Designing a nanobody against a YugN-like family protein

This site asks a binder to satisfy two kinds of chemistry at once. The target's N-terminal strand offers backbone groups that need hydrogen-bond partners, while the helix beside it mixes greasy side chains with charged and polar ones. The target is a YugN-like family protein and the binder is a nanobody (VHH). All structures and binding outcomes here are computed, not measured.

Target sequence: MIFENTGLVGLQSDLLYLDESAEKAGFIRWQWEYYRATYDCKIEDSAGGGDYFLRVNTRAVEGKLEKPDAVLAIEAVYLGKATFPHGLEYESSVPQTVLNTAGERILELKRLLEA

Starting nanobody: QVQLVESGGGVVQPGRSLRLSCAASGSSSNLNIMGWYRQAPGKQRELVASIASDDDYANYADSVKGRFTISRDNSKNTMYLQMNSLKPEDTAVYYCYAIYLDPGGRPTIYIYTYWGQGTQVTVSS

Residues are numbered sequentially along each chain, with no antibody numbering scheme. At the start, the binder's CDR3 pairs with the target's strand at I2 and E4, while residues from all three CDRs and the framework meet the helix running from Q96 to R111. Each mutant is made from the best design so far, the incumbent, and compared with it. Substitutions are always in the binder.

The first mutant is Y110K, in CDR3, where the tyrosine rests against the target's E4. The variant shows improved predicted binding and becomes the incumbent. The lysine only grazes E4, so closer packing is not the explanation. A positive charge near that glutamate may help, although no salt bridge is seen.

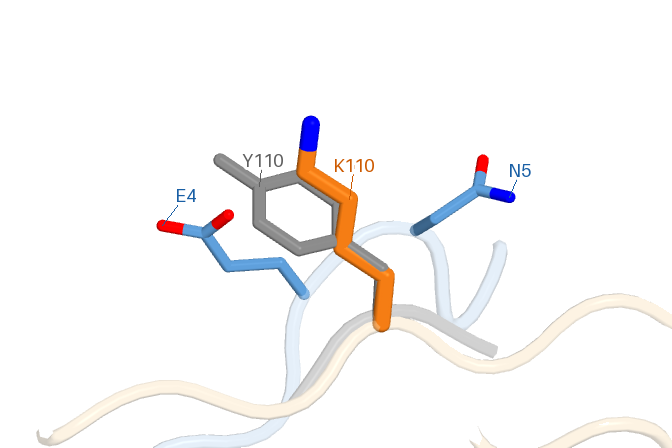
Y110K beside the target's E4 and N5, with the old side chain gray, the new one orange and target residues blue. Each close-up shows one of several predicted models, with close polar atoms joined by dashes; the description keeps to bonds found in a majority of the models.

I111F alters the next CDR3 residue, an isoleucine that lies against the target's I106 and hydrogen-bonds through its backbone to E4 and N5. Predicted engagement with the target remains steady, and the incumbent stays. The phenylalanine keeps the backbone bonds and reaches the target's T6, G103 and L107 as well as I106. There is evidently room for a ring, but the wider contact brings no clear gain here.

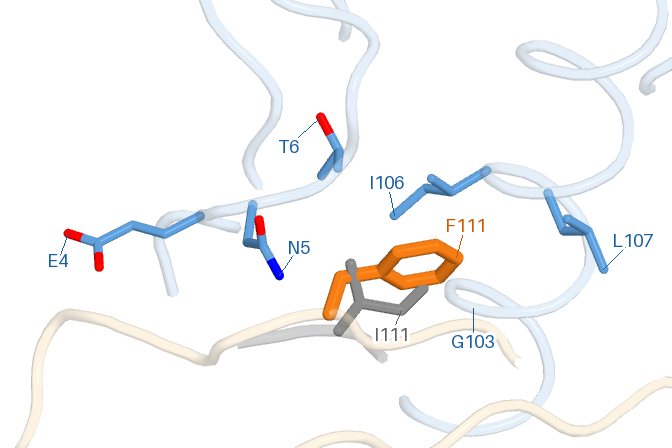
I111F among the target's E4, N5, T6, G103, I106 and L107.

D54T and I111R come together. In CDR2, D54 hydrogen-bonds to the target's N100, while I111 has its backbone bonds and its contact with I106. The pair gives a far worse predicted binder and is dropped. No reliable pose emerges. Putting a charge into a hydrophobic spot is a plausible cause, but losing the aspartate's hydrogen bond could also contribute.

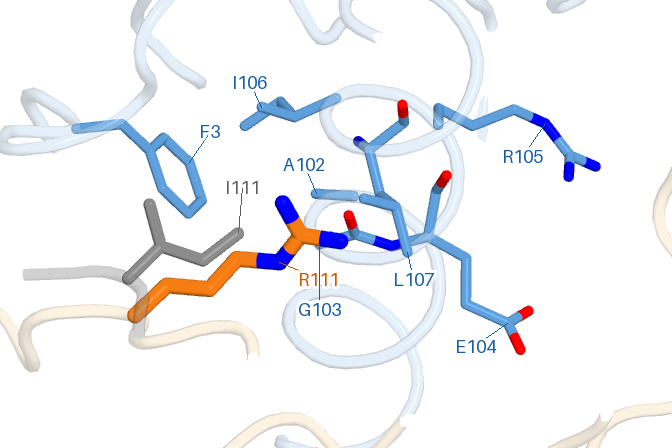
I111R laid onto the incumbent's pose, near the target's F3, G103, I106 and L107.

Y97H changes a tyrosine at the base of CDR3 that hydrogen-bonds to the target's E104 and leans on its L107. The computed affinity comes out far behind the incumbent's. The histidine makes no lasting contact and the pose shifts. The binder's I33 moves from the target's N100 to G103 and L107, its S53 bonds to N100, and its Y37 loses the target's E108 and R111. The shorter, more polar ring probably cannot span both of the tyrosine's partners, so Y97 stays.

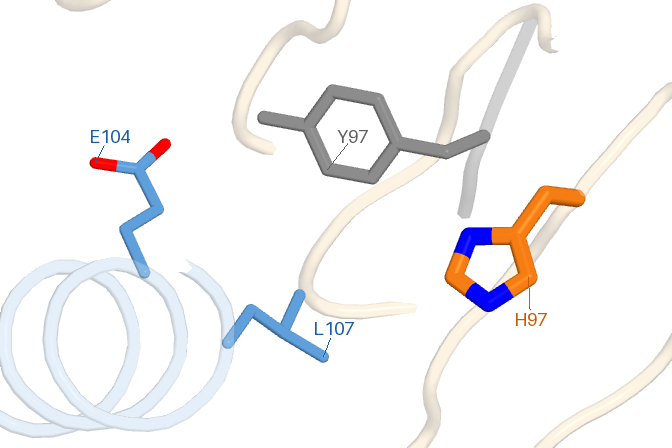
Y97H with the target's E104 and L107.

K110F replaces the binder's lysine that grazes the target's E4. This variant shows reduced predicted binding and is not kept. The phenylalanine lies against E4 much as the original tyrosine did. Both aromatic residues touch the glutamate more than lysine does and both fare worse, which suggests that charge matters more here than contact area.

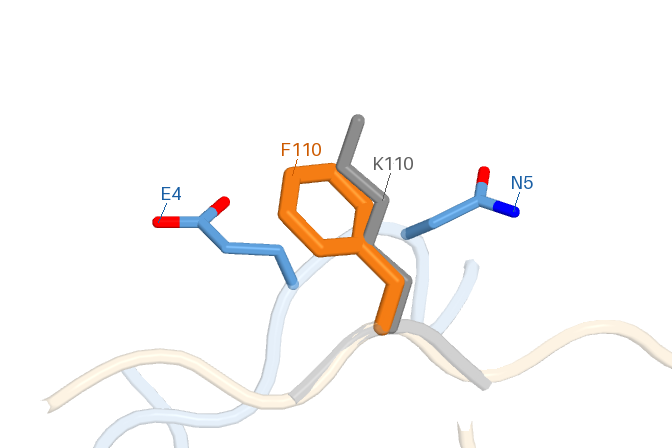
K110F beside the target's E4 and N5.

L101S changes a CDR3 leucine that sits against the target's L99. Modelled engagement fades sharply, and the leucine is retained. The mutant has no dependable pose. A small polar serine presumably cannot cover the target's leucine, and it may also leave the binder's loop less well supported.

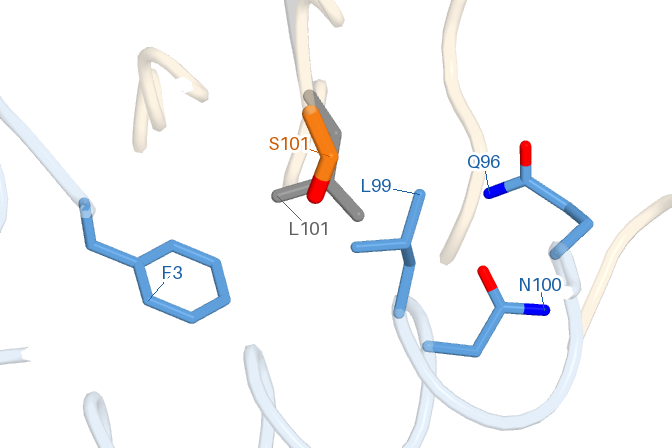
L101S near the target's F3, Q96, L99 and N100.

P107N and T113E are made together in CDR3. The proline forms a backbone hydrogen bond with the target's I2, and the threonine touches the target's L107. The result is a better predicted binder, and both substitutions enter the incumbent. N107 keeps the backbone bond, while E113 keeps the contact with L107 and adds a salt bridge to the target's K110. That charge pair is the most visible explanation, but removing proline may also ease strand pairing, and neither change is tested alone.

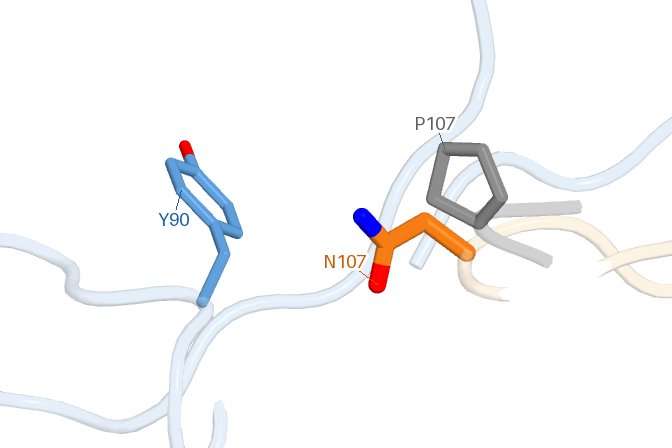
P107N near the target's Y90.

I109V shortens a CDR3 residue that nestles against the target's M1, F3 and L99 and pairs through its backbone with I2 and E4. The predicted affinity comes out even, so isoleucine stays. Valine loses L99 but keeps everything else. Both side chains are β-branched and suit a strand, which may matter more than the extra reach.

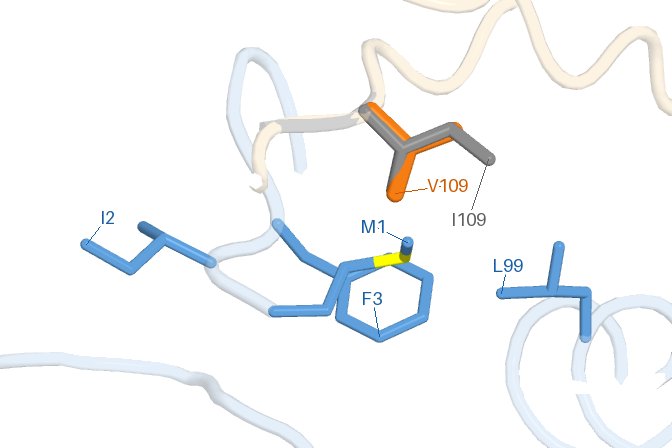
I109V with the target's M1, I2, F3 and L99.

T108V changes the neighbouring threonine, which lies against the target's E4. The variant shows unchanged computed binding and is not adopted. Valine has nearly the same shape and makes the same contact, so the threonine's hydroxyl seems to add little.

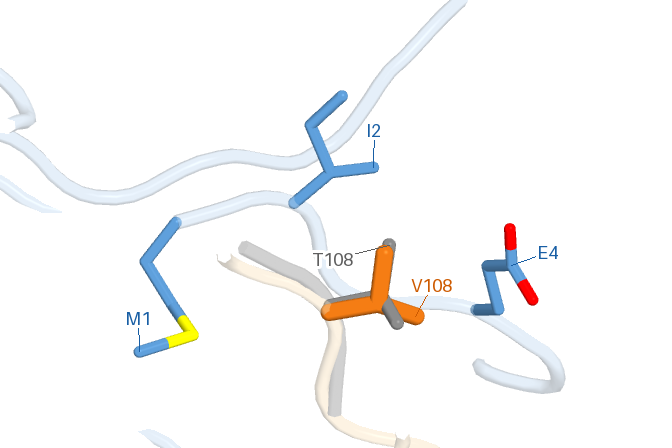
T108V beside the target's M1, I2 and E4.

Y97I returns to the tyrosine that bonds to the target's E104 and leans on its L107. Engagement is predicted to fade, and the tyrosine is kept. Isoleucine still touches L107 but cannot bond to E104. The binder's E113 and W115 lose their contact with L107, although its Y37 gains one and its Q44 bonds to the target's Y17. Taken with the histidine mutant, this suggests that the position benefits from tyrosine's combination of a large ring and a polar tip.

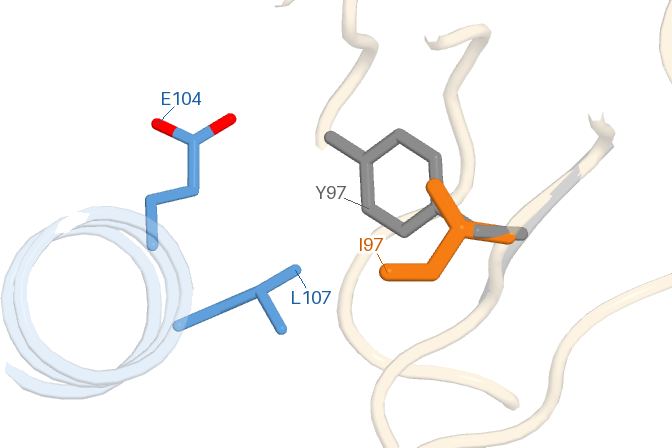
Y97I with the target's E104 and L107.

I111F is now made on the incumbent carrying N107 and E113. Here the isoleucine touches the target's F3 and I106 and has its backbone bonds to E4 and N5. The prediction is a better binder, and it becomes the incumbent. The ring gives up F3 and covers the target's T6, G103, I106 and L107, probably using the space left by the glycine's lack of a side chain. These are the contacts it made when the outcome was neutral, so they do not explain the difference. The benefit may depend on the intervening substitutions.

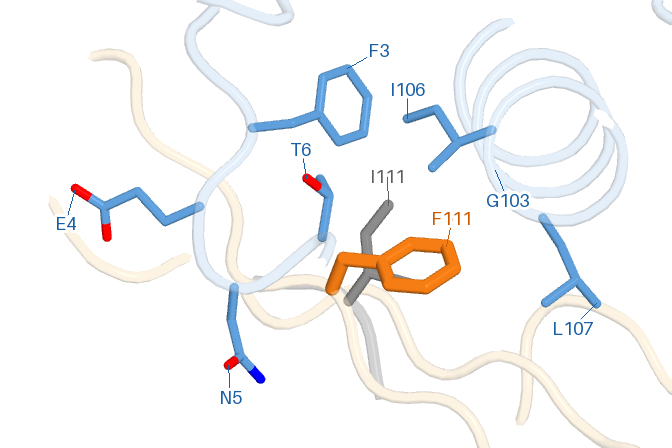
I111F among the target's F3, T6, G103, I106 and L107.

R106L is paired with I109V. The binder's R106, in CDR3, has no persistent contact with the target, while I109 touches the target's M1, F3 and L99. The modelled affinity comes out level with the incumbent's, and neither change is kept. The new leucine also stays clear of the target, and valine again gives up only L99. A hydrogen bond from the binder's Y97 to the target's E104, which comes and goes between models, appears here without evident benefit.

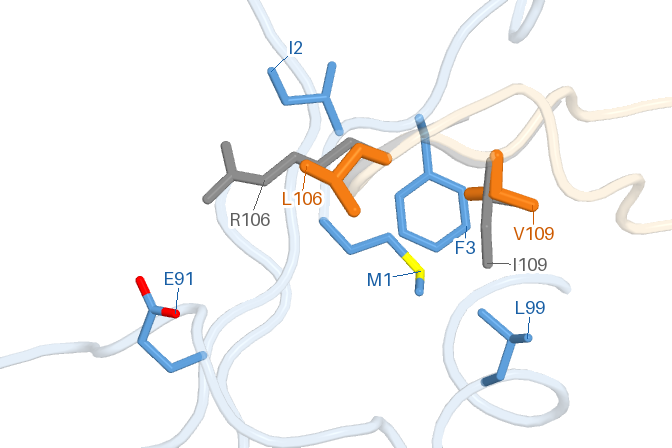
R106L and I109V near the target's M1, I2, F3, E91 and L99.

I99V and F111L shrink two CDR3 side chains. I99 lies against the target's E104 and L107, and F111 covers the target's T6, G103, I106 and L107. The variant shows greatly reduced predicted binding and is discarded. V99 loses E104 and only brushes L107, while L111 keeps the backbone bonds but loses T6 and L107. The binder's E113 also sits less closely against the target's K110. Thinner cover of the target's L107 from two sides is a likely cause, though the blame cannot be divided between the substitutions.

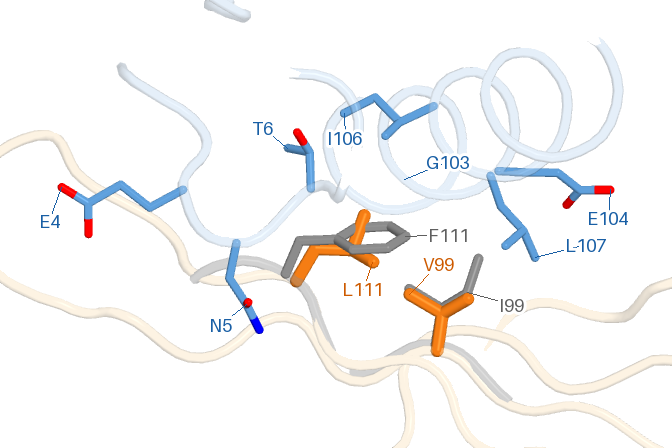
I99V and F111L with the target's T6, G103, E104, I106 and L107.

I109V is made alone on the incumbent with F111, again trimming the residue that touches the target's M1, F3 and L99. Computed engagement holds steady, and the incumbent stands. Valine keeps M1, F3 and the strand pairing, and the binder's Y97 bonds to the target's E104. The contact between this position and L99 appears dispensable.

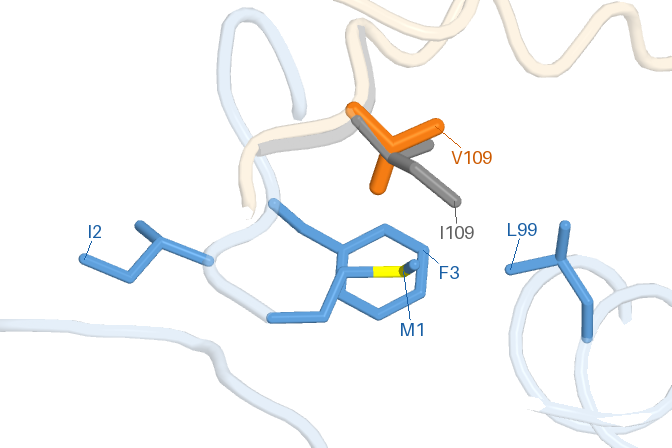
I109V against the target's M1, I2, F3 and L99.

Y112W enlarges a CDR3 residue that only skims the target's N5. No change in binding is predicted, so tyrosine stays. Tryptophan skims N5 too, and elsewhere the binder's R45 settles against the target's R111. The larger ring seems to find no more target surface to cover.

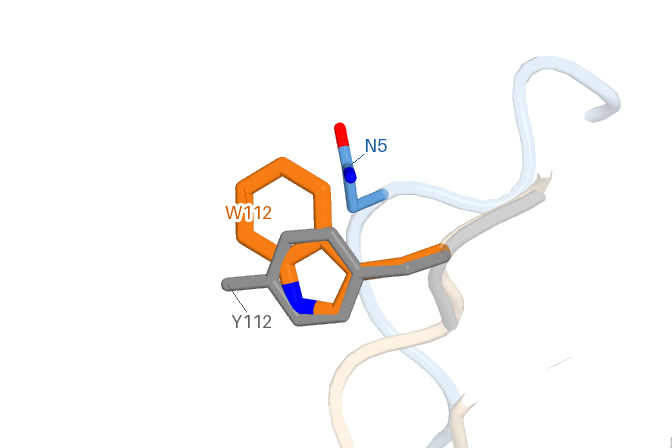
Y112W beside the target's N5.

N107K changes the asparagine whose backbone bonds to the target's I2. The predicted affinity comes out even, and the substitution is not taken up. Lysine preserves that bond and adds a salt bridge to the target's E91, and the bond from the binder's Y97 to E104 shows again. A salt bridge at the edge of an interface may gain little over leaving both charges in water.

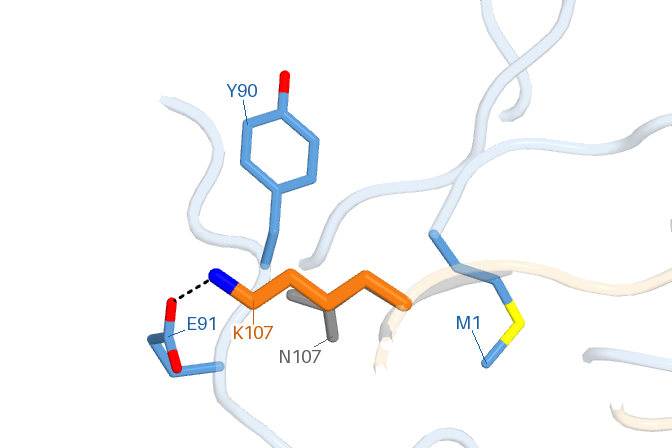
N107K near the target's M1, Y90 and E91.

F111R and E113W come together. F111 covers the hydrophobic patch around the target's G103 and I106, while E113 touches the target's L107 and pairs with its K110. The variant shows much weaker predicted binding and is rejected. No trustworthy pose is found. The mutant both puts a charge at the patch and removes a salt bridge. Both mutants with arginine at binder position 111 lose their pose, which casts suspicion on it, but each carries a second substitution.

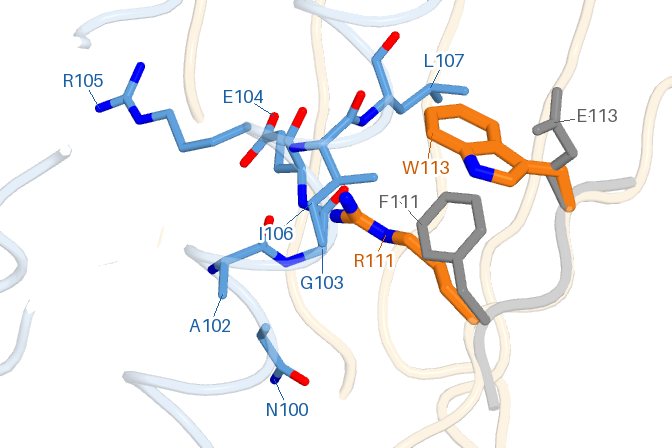
F111R and E113W laid onto the incumbent's pose, near the target's G103, E104, I106 and L107.

The best design overall carries P107N, Y110K, I111F and T113E, all in CDR3. Its predicted binding is far better than that of the starting nanobody, and its interface is modelled with confidence.

Final nanobody: QVQLVESGGGVVQPGRSLRLSCAASGSSSNLNIMGWYRQAPGKQRELVASIASDDDYANYADSVKGRFTISRDNSKNTMYLQMNSLKPEDTAVYYCYAIYLDPGGRNTIKFYEYWGQGTQVTVSS

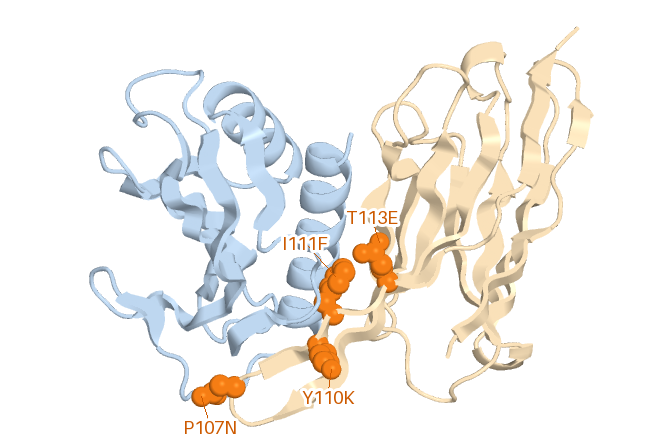
The whole final complex, with the target pale blue, the binder pale orange and the side chains that differ from the start as orange spheres.

The predictions favor a binder whose CDR3 pairs with the target's first strand and covers the hydrophobic face of the adjoining helix. Binder positions 107, 109 and 111 supply the backbone bonds to the target's I2, E4 and N5. Position 109 takes either isoleucine or valine, and position 111 does best with phenylalanine in the final background. Leucine at 101 covers the target's L99, while the binder's Y97, I99 and W115 gather around the target's L107.

Around this core, the predictions favor lysine over an aromatic residue at binder position 110, near the target's E4. They also support glutamate at 113, facing the target's K110, with the caveat that it arrived together with N107. The starting hydrogen bonds from the binder's Y37, S50 and D54 to the target's E108, E104 and N100 are present in the best design. The changes tried at binder positions 106, 108 and 112 make little difference, as does a lysine at 107. The things to avoid are histidine or isoleucine in place of Y97, serine in place of L101, shrinking positions 99 and 111 together and, probably, arginine at 111.